# Fitting a minibinder to a histidine phosphatase

How does a small helical protein grip a surface that is part oil and part charge? This site, on a histidine phosphatase family protein from Alphaproteobacteria, sets exposed tryptophans and phenylalanines beside arginines, aspartates and loop backbone. A binder has to cover the rings while compensating any polar groups it takes away from water.

Target sequence: MSRVTRWWWVRHAPVVGVDGIIYGADDVACDVSDAASFRALAKTLPGEAVWVTSHLTRAVKTAKAIAEAGLAFPEPVVERDLAEQSFGDWQGLSWDQMRELDQTSHDAFWQDPTRARPPGGESFADQIRRTARVIERMTTEHEGRDIVAVAHGGTVRAAVAHALGLAPEQGMAITVGTLSVSVLEHVKGGLLRGRGGAWRVVSINRRVG

Starting binder, 72 residues: RPPTAKEREEKLKDIYLSSLFMGDLEDFVRKTVEALREGLVLFKDVEAVIVEVFGPEAAVDIKELIEAELAR

Predicted complex (target, then binder):
């Protein structure tokens, strides 16, 4: 049995109709019309894998579009804790509208964007914690397998931050494009004879096609 | 009607937050250049914000990226 569990993180297709809007965990639509990118994803991603998505439609539709482009896989596991960061009461507002509505919360958020919580929402640091719980559980459950996760920009940043023990602000520095693939490997027994943690970053933000 | 200094600073903060959570450095540069061309912000505001956000050393490189994009 392989001692390596390999995660293939795919950020969903581009969102539509929400330019300038803080959409966060709202269930906004995405554009799956880029057939060439989906064919490239189907050729790049492993043919034998556990598939997981967040519950958000844009993640589910992106996974479906990959399957329709020629990569057969079983019905994905749905993990709500892989959803994008919730911005709570700010969702549906432009950044201008949010600032005008609640200057105090805006100013607090500006001072610490990765740990401040929008009212009714969560911080990026909170997202790291909930994403980490899914990753650790599924890595154990599917030891030695490939796992394909279709999720969100914040989720992929959170996965890398968890893997490398990054502070939230370091995780936020990671670029994750729509339809990119980021590959992280869990090595049972650890790297460097256990001294370097258990995760290896193979690639981040890889554009396929 | 030209924006106030506060309005210009707030616009740049919004561009940064949007790019941080939903974009990348290239998105920040592009949106900042658009705001400069539209007169929504001034170059002195950009210089102040990028020093605050990225620190004085990185701001030199980011200022150069903005200048290069403006020149296109």
């Amino acid at each position: 049995m392989s001692r390596v569990t390999r995660w293939w993180w795919v950020r969903h297709a581009p969102v539509v109709g929400v330019d300038g809007i803080i959409y966060g965990a709202d269930d906004v639509a995405c554009d799956v019309s880029d057939a060439a990118s989906f064919r490239a994803l189907a050729k790049t991603l492993p043919g034998e894998a556990v598939w997981v998505t967040s519950h958000l439609t844009r993640a589910v539709k992106t996974a479906k579009a990959i399957a329709e482009a020629g990569l057969a896989f079983p019905e994905p596991v749905v993990e709500r804790d892989l959803a994008e960061q919730s911005f709570g009461d700010w969702q549906g507002l432009s950044w201008d509208q949010m600032r005008e509505l609640d200057q105090t919360s805006h100013d607090a958020f500006w001072q610490d964007p990765t740990r401040a919580r929008p009212p009714g929402g969560e911080s990026f640091a909170d997202q790291i914690r909930r994403t980490a719980r899914v990753i650790e559980r599924m890595t154990t459950e599917h030891e030695g397998r490939d796992i394909v996760a279709v999720a969100h920009g914040g989720t992929v940043r959170a996965a890398v931050a968890h893997a490398l023990g990054l502070a939230p602000e370091q995780g936020m520095a990671i670029t994750v494009g729509t339809l990119s693939v980021s590959v992280l490997e869990h090595v049972k027994g650890g790297l460097l004879r256990g001294r370097g943690g258990a995760w290896r970053v193979v690639s981040i933000n890889r554009r396929v096609g | 009607r030209p924006p106030t200094a506060k309005e210009r600073e707030e616009k740049l903060k919004d561009i940064y937050l949007s790019s941080l959570f939903m974009g990348d450095l290239e998105d920040f540069v592009r949106k900042t250049v658009e705001a400069l061309r539209e007169g929504l912000v001034l170059f002195k505001d950009v210089e102040a914000v990028i020093v605050e956000v990225f620190g004085p050393e990185a701001a030199v490189d980011i200022k150069e990226l903005i200048e290069a994009e403006l020149a296109r």

All structures and effects described here come from models, and none has been checked by experiment. Each trial is compared with the parent, the best design up to that point.

## The target's loops and Met172

What does M22Y do at the end of the binder's first helix, where Met22 rests against the target's Ile22 and Tyr23? Predicted affinity increases sharply, and the replacement is carried forward. Tyr22 keeps the contact with Tyr23 and hydrogen bonds to the target backbone at Tyr23 and Gly24, while the binder's Phe21 gains contact with the target's Trp95. Tyrosine probably suits this loop because it offers both a ring for packing and a hydroxyl for exposed backbone.

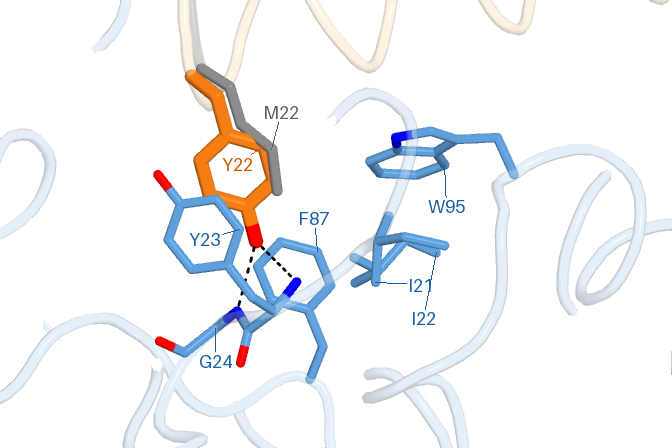
M22Y beside the target's Ile22, Tyr23 and Gly24, with the old side chain gray, the new one orange and target residues blue. These views use one predicted model apiece and draw its polar contacts as dashes; the text goes by what most predictions agree on, which may be fewer bonds.

How does L20H fare? The binder's Leu20 touches the target's Pro113 and Met172, and its backbone hydrogen bonds to Arg157. The result is a large decrease in predicted affinity. His20 keeps the Arg157 bond and adds one to the backbone of Met172, but loses Pro113. The extra bond may not repay the cost of putting a polar ring in a greasy spot.

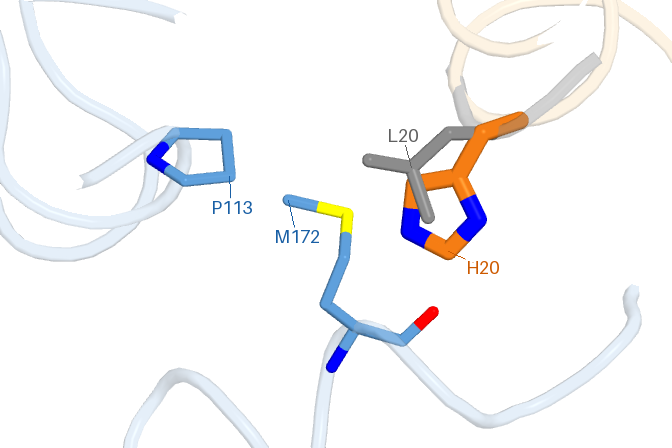
L20H with the target's Pro113 and Met172.

## Around the target's Trp110 and Trp95

What follows from K13E, a charge reversal where the binder's Lys13 lies against the target's Trp110? Predicted affinity decreases. Glu13 still touches the ring, although the binder's Glu52 loses its hydrogen bond to it. A negative charge is plausibly a poorer neighbor for an electron-rich indole.

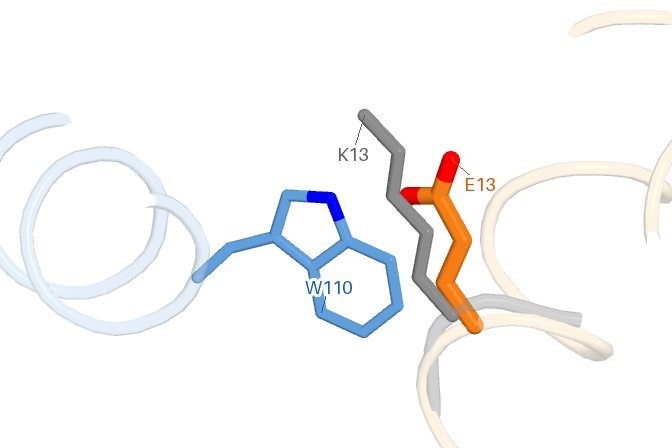
K13E next to the target's Trp110.

What about V49L in the binder's third helix, where Val49 has no lasting contact with the target? Here predicted affinity increases, and Leu49 joins the parent. The longer side chain reaches the target's Trp110, probably burying more of the ring. The Glu52 hydrogen bond disappears here too, as does the contact between the binder's Leu20 and the target's Pro113, so neither seems essential.

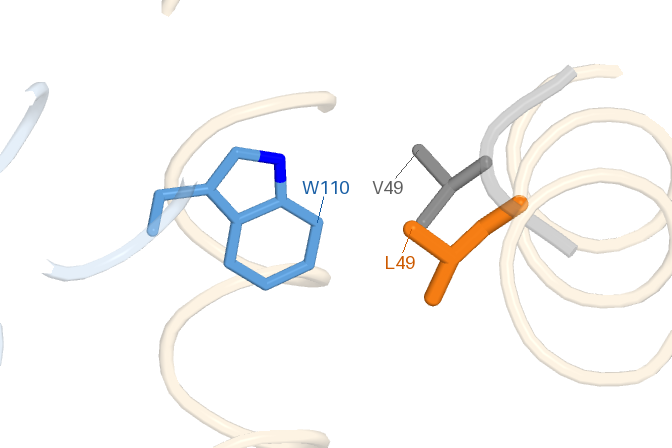
V49L next to the target's Trp110.

Does S18G matter, given that the binder's Ser18 only grazes the target's Trp95? Predicted affinity holds about level, and the parent stays. Glycine brushes the ring just as lightly, which suggests that the serine hydroxyl contributes little.

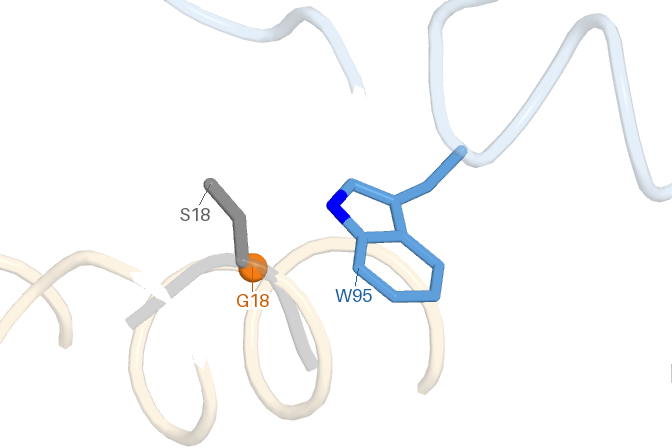
S18G beside the target's Trp95.

What happens with Y16I, at another binder residue that leans on the target's Trp110? Predicted affinity decreases steeply. Ile16 still touches the tryptophan, but the binder's Leu49 no longer does. Tyrosine's broad face may organize the packing around Trp110 in a way that a short, branched side chain cannot.

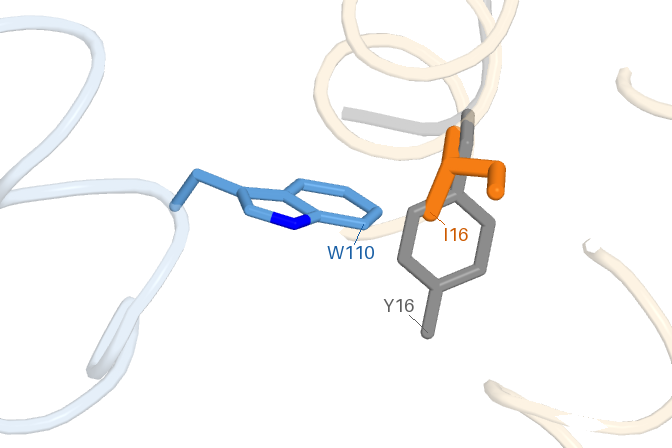
Y16I next to the target's Trp110.

## The charged rim and the binder's N-terminus

How does the interface respond to E10W/K13D/D14I/L49V? The binder's Glu10 and Asp14 both form salt bridges with the target's Arg99, Asp14 also touches Trp95, and Lys13 and Leu49 flank Trp110. A large decrease in predicted affinity follows, and the model finds no reliable bound arrangement. Removing both partners of Arg99, placing an acid by Trp110 and shortening residue 49 could all contribute, but this trial cannot separate them.

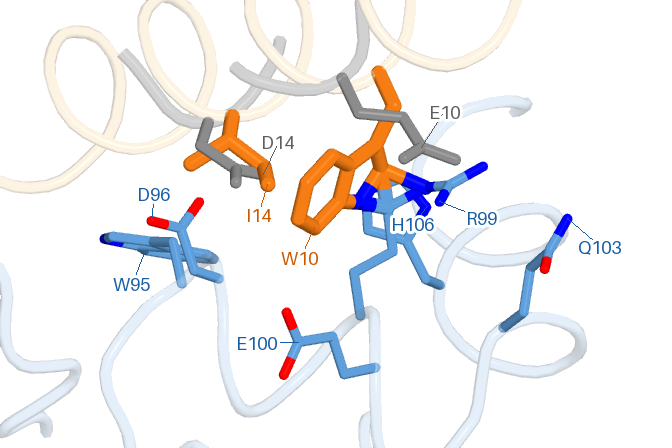
D14I and E10W among the target's Trp95, Asp96, Arg99 and Gln103.

Is there any effect from R1S, at a binder residue that makes no persistent target contact? Predicted affinity is essentially unchanged, and the parent keeps its arginine. Ser1 is also clear of the target, presumably leaving it nothing to influence.

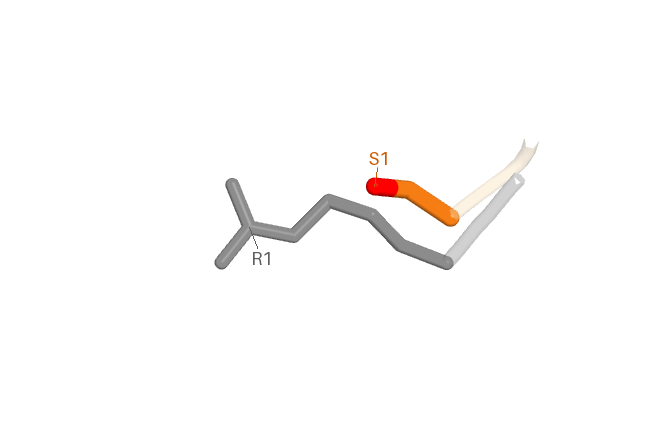
R1S, with no target residue near enough to draw.

What does E10D do where the binder's Glu10 lies along the target's Arg99 and pairs with its charge? It leaves predicted affinity about where it was and is not adopted. Asp10 preserves both the packing and the salt bridge, perhaps because the flexible arginine can meet an acid of either length.

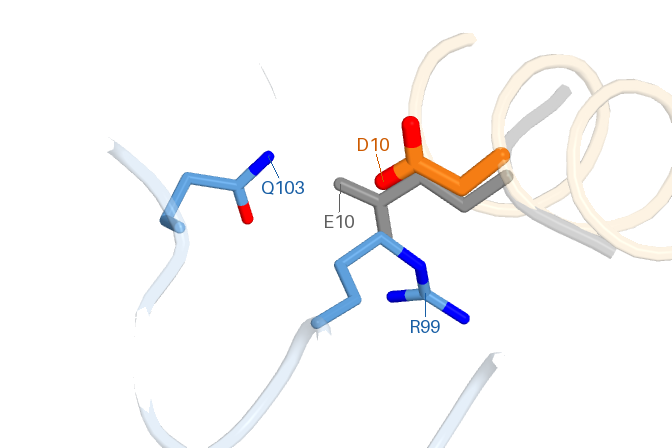
E10D with the target's Arg99 and Gln103.

## Back to the two tryptophans

How does K13H compare with the binder's lysine against the target's Trp110? Predicted affinity decreases with the histidine. It still touches the ring, while the binder's Asp14 now sits near the like-charged Asp96 of the target. That repulsion may contribute, and a short, rigid side chain may fit the indole less well than a flexible one.

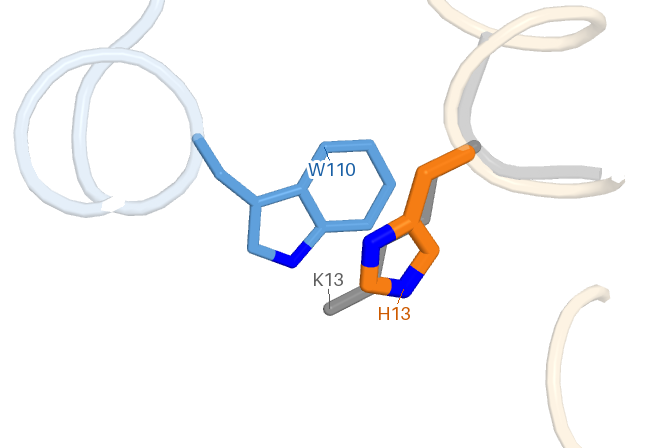
K13H next to the target's Trp110.

And S18I, at the binder serine that skims the target's Trp95? The model predicts a large decrease in affinity. Ile18 presses against the target's Gly20 and Trp95, and the binder's Phe21 loses its own contact with that tryptophan. Since serine and glycine both fit, the likely problem is crowding.

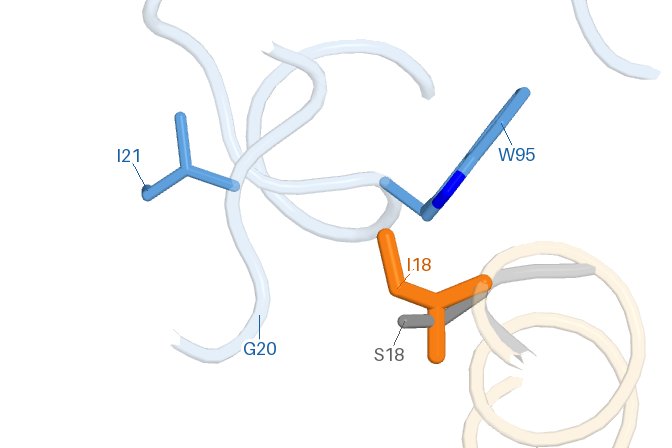
S18I with the target's Gly20, Ile21 and Trp95.

What comes of E9I/K13Q/D14S/L49F? The binder's Glu9 has no regular target contact, Lys13 and Leu49 touch the target's Trp110, and Asp14 touches Trp95 while pairing with Arg99. Predicted affinity increases, and all four replacements enter the parent.

Ile9 stays out of the interface, and Gln13 and Phe49 both meet Trp110. Ser14 keeps the Trp95 contact and hydrogen bonds to Asp96 and Arg99. The binder's Lys11 also gains a salt bridge to Asp96, and its Glu10 gains hydrogen bonds to Arg99 and Gln103. A neutral hydroxyl may suit a position between opposite charges, and phenylalanine may cover more of Trp110, but no single replacement can be given the credit.

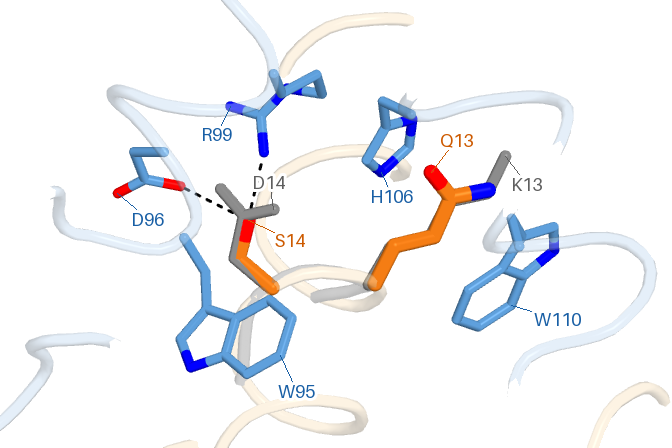
D14S and K13Q with the target's Trp95, Asp96, Arg99 and Trp110.

## The binder's periphery

Does D45S register, when Asp45 in the binder's third helix has no sustained contact with the target? Predicted affinity hardly moves, so the parent stands. Ser45 makes no lasting contact either, and the lost charge is probably too remote to matter.

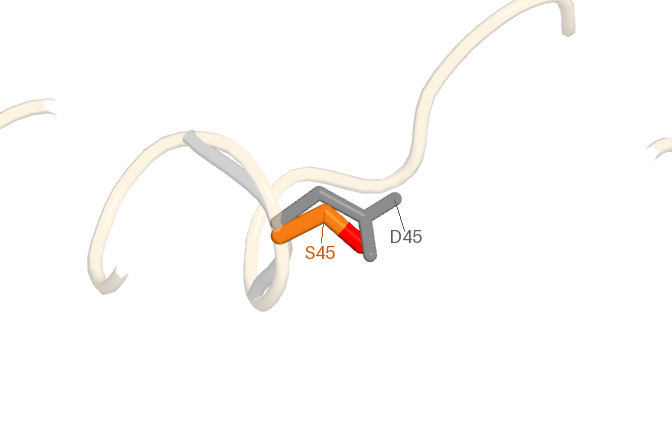
D45S, with no target residue within drawing range.

What of R8Q, where Arg8 in the binder's first helix likewise stays off the target? Again, predicted affinity is about the same and the replacement is set aside. Gln8 gains no contact, as expected for a position that probably faces solvent.

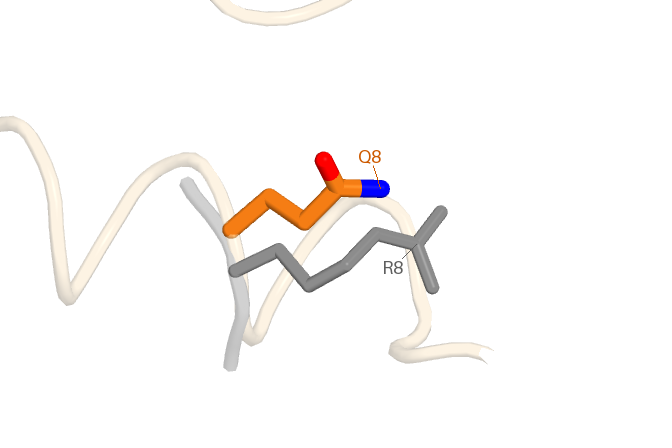
R8Q, shown without target residues because none is close.

## Along the binder's first helix

What is the effect of S14G/L17Q/S18T/Y22L? The binder's Ser14 bonds to the target's Asp96 and Arg99, Leu17 nestles among Trp95, Phe109 and Trp110, Ser18 is at the edge of Trp95, and Tyr22 bonds to the loop backbone. Predicted affinity decreases drastically, with no dependable model of the complex. The set removes two hydrogen-bonding hydroxyls, puts an amide in an aromatic cluster and adds branching at position 18. Any of these could hurt, and their shares are unknown.

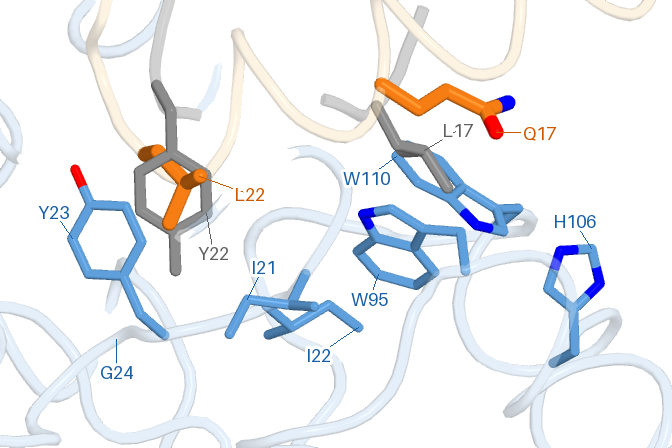
Y22L and L17Q with the target's Tyr23, Gly24, Trp95 and Trp110.

## What this surface asks of a binder

The best design overall carries E9I/K13Q/D14S/M22Y/V49F. Its predicted affinity is far above that of the starting binder, and its interface is modelled with confidence.

Final sequence: RPPTAKERIEKLQSIYLSSLFYGDLEDFVRKTVEALREGLVLFKDVEAFIVEVFGPEAAVDIKELIEAELAR

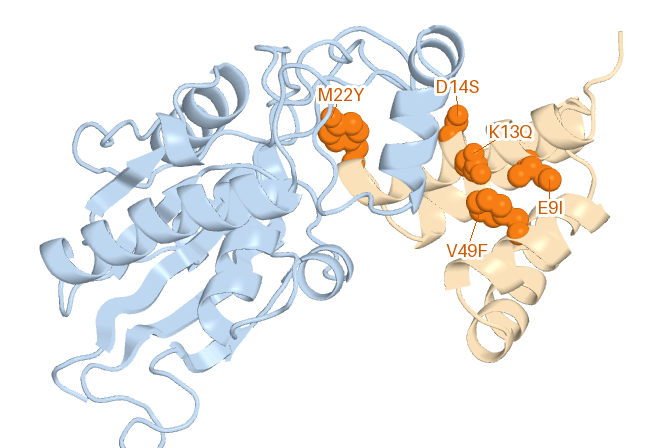
The final complex, with the target pale blue, the binder pale orange and side chains that differ from the start as orange spheres.

The predictions favor a nonpolar center. The binder's Leu17 and Phe21 cover the target's Trp95 and Phe109, although neither is varied alone, and Leu20 meets Met172. Around the target's Trp110, the preference is for tyrosine at binder position 16 and a larger hydrophobe, leucine or phenylalanine, at 49, alongside Val53. Position 13 appears to suit a long, flexible side chain without negative charge, such as lysine or glutamine.

At the edges, the models favor polar groups with definite partners. These are the binder's Tyr22 for the target's loop backbone, either acid at position 10 for Arg99, and, less certainly, Ser14 between Asp96 and Arg99. Binder position 18 is best kept small, while 1, 8 and 45 tolerate the replacements tried.

The predictions argue against glutamate or histidine at binder position 13, isoleucine at 16 or 18, and histidine at 20. As the last two of these show, a new contact can come with lower predicted affinity when the side chain suits its surroundings poorly.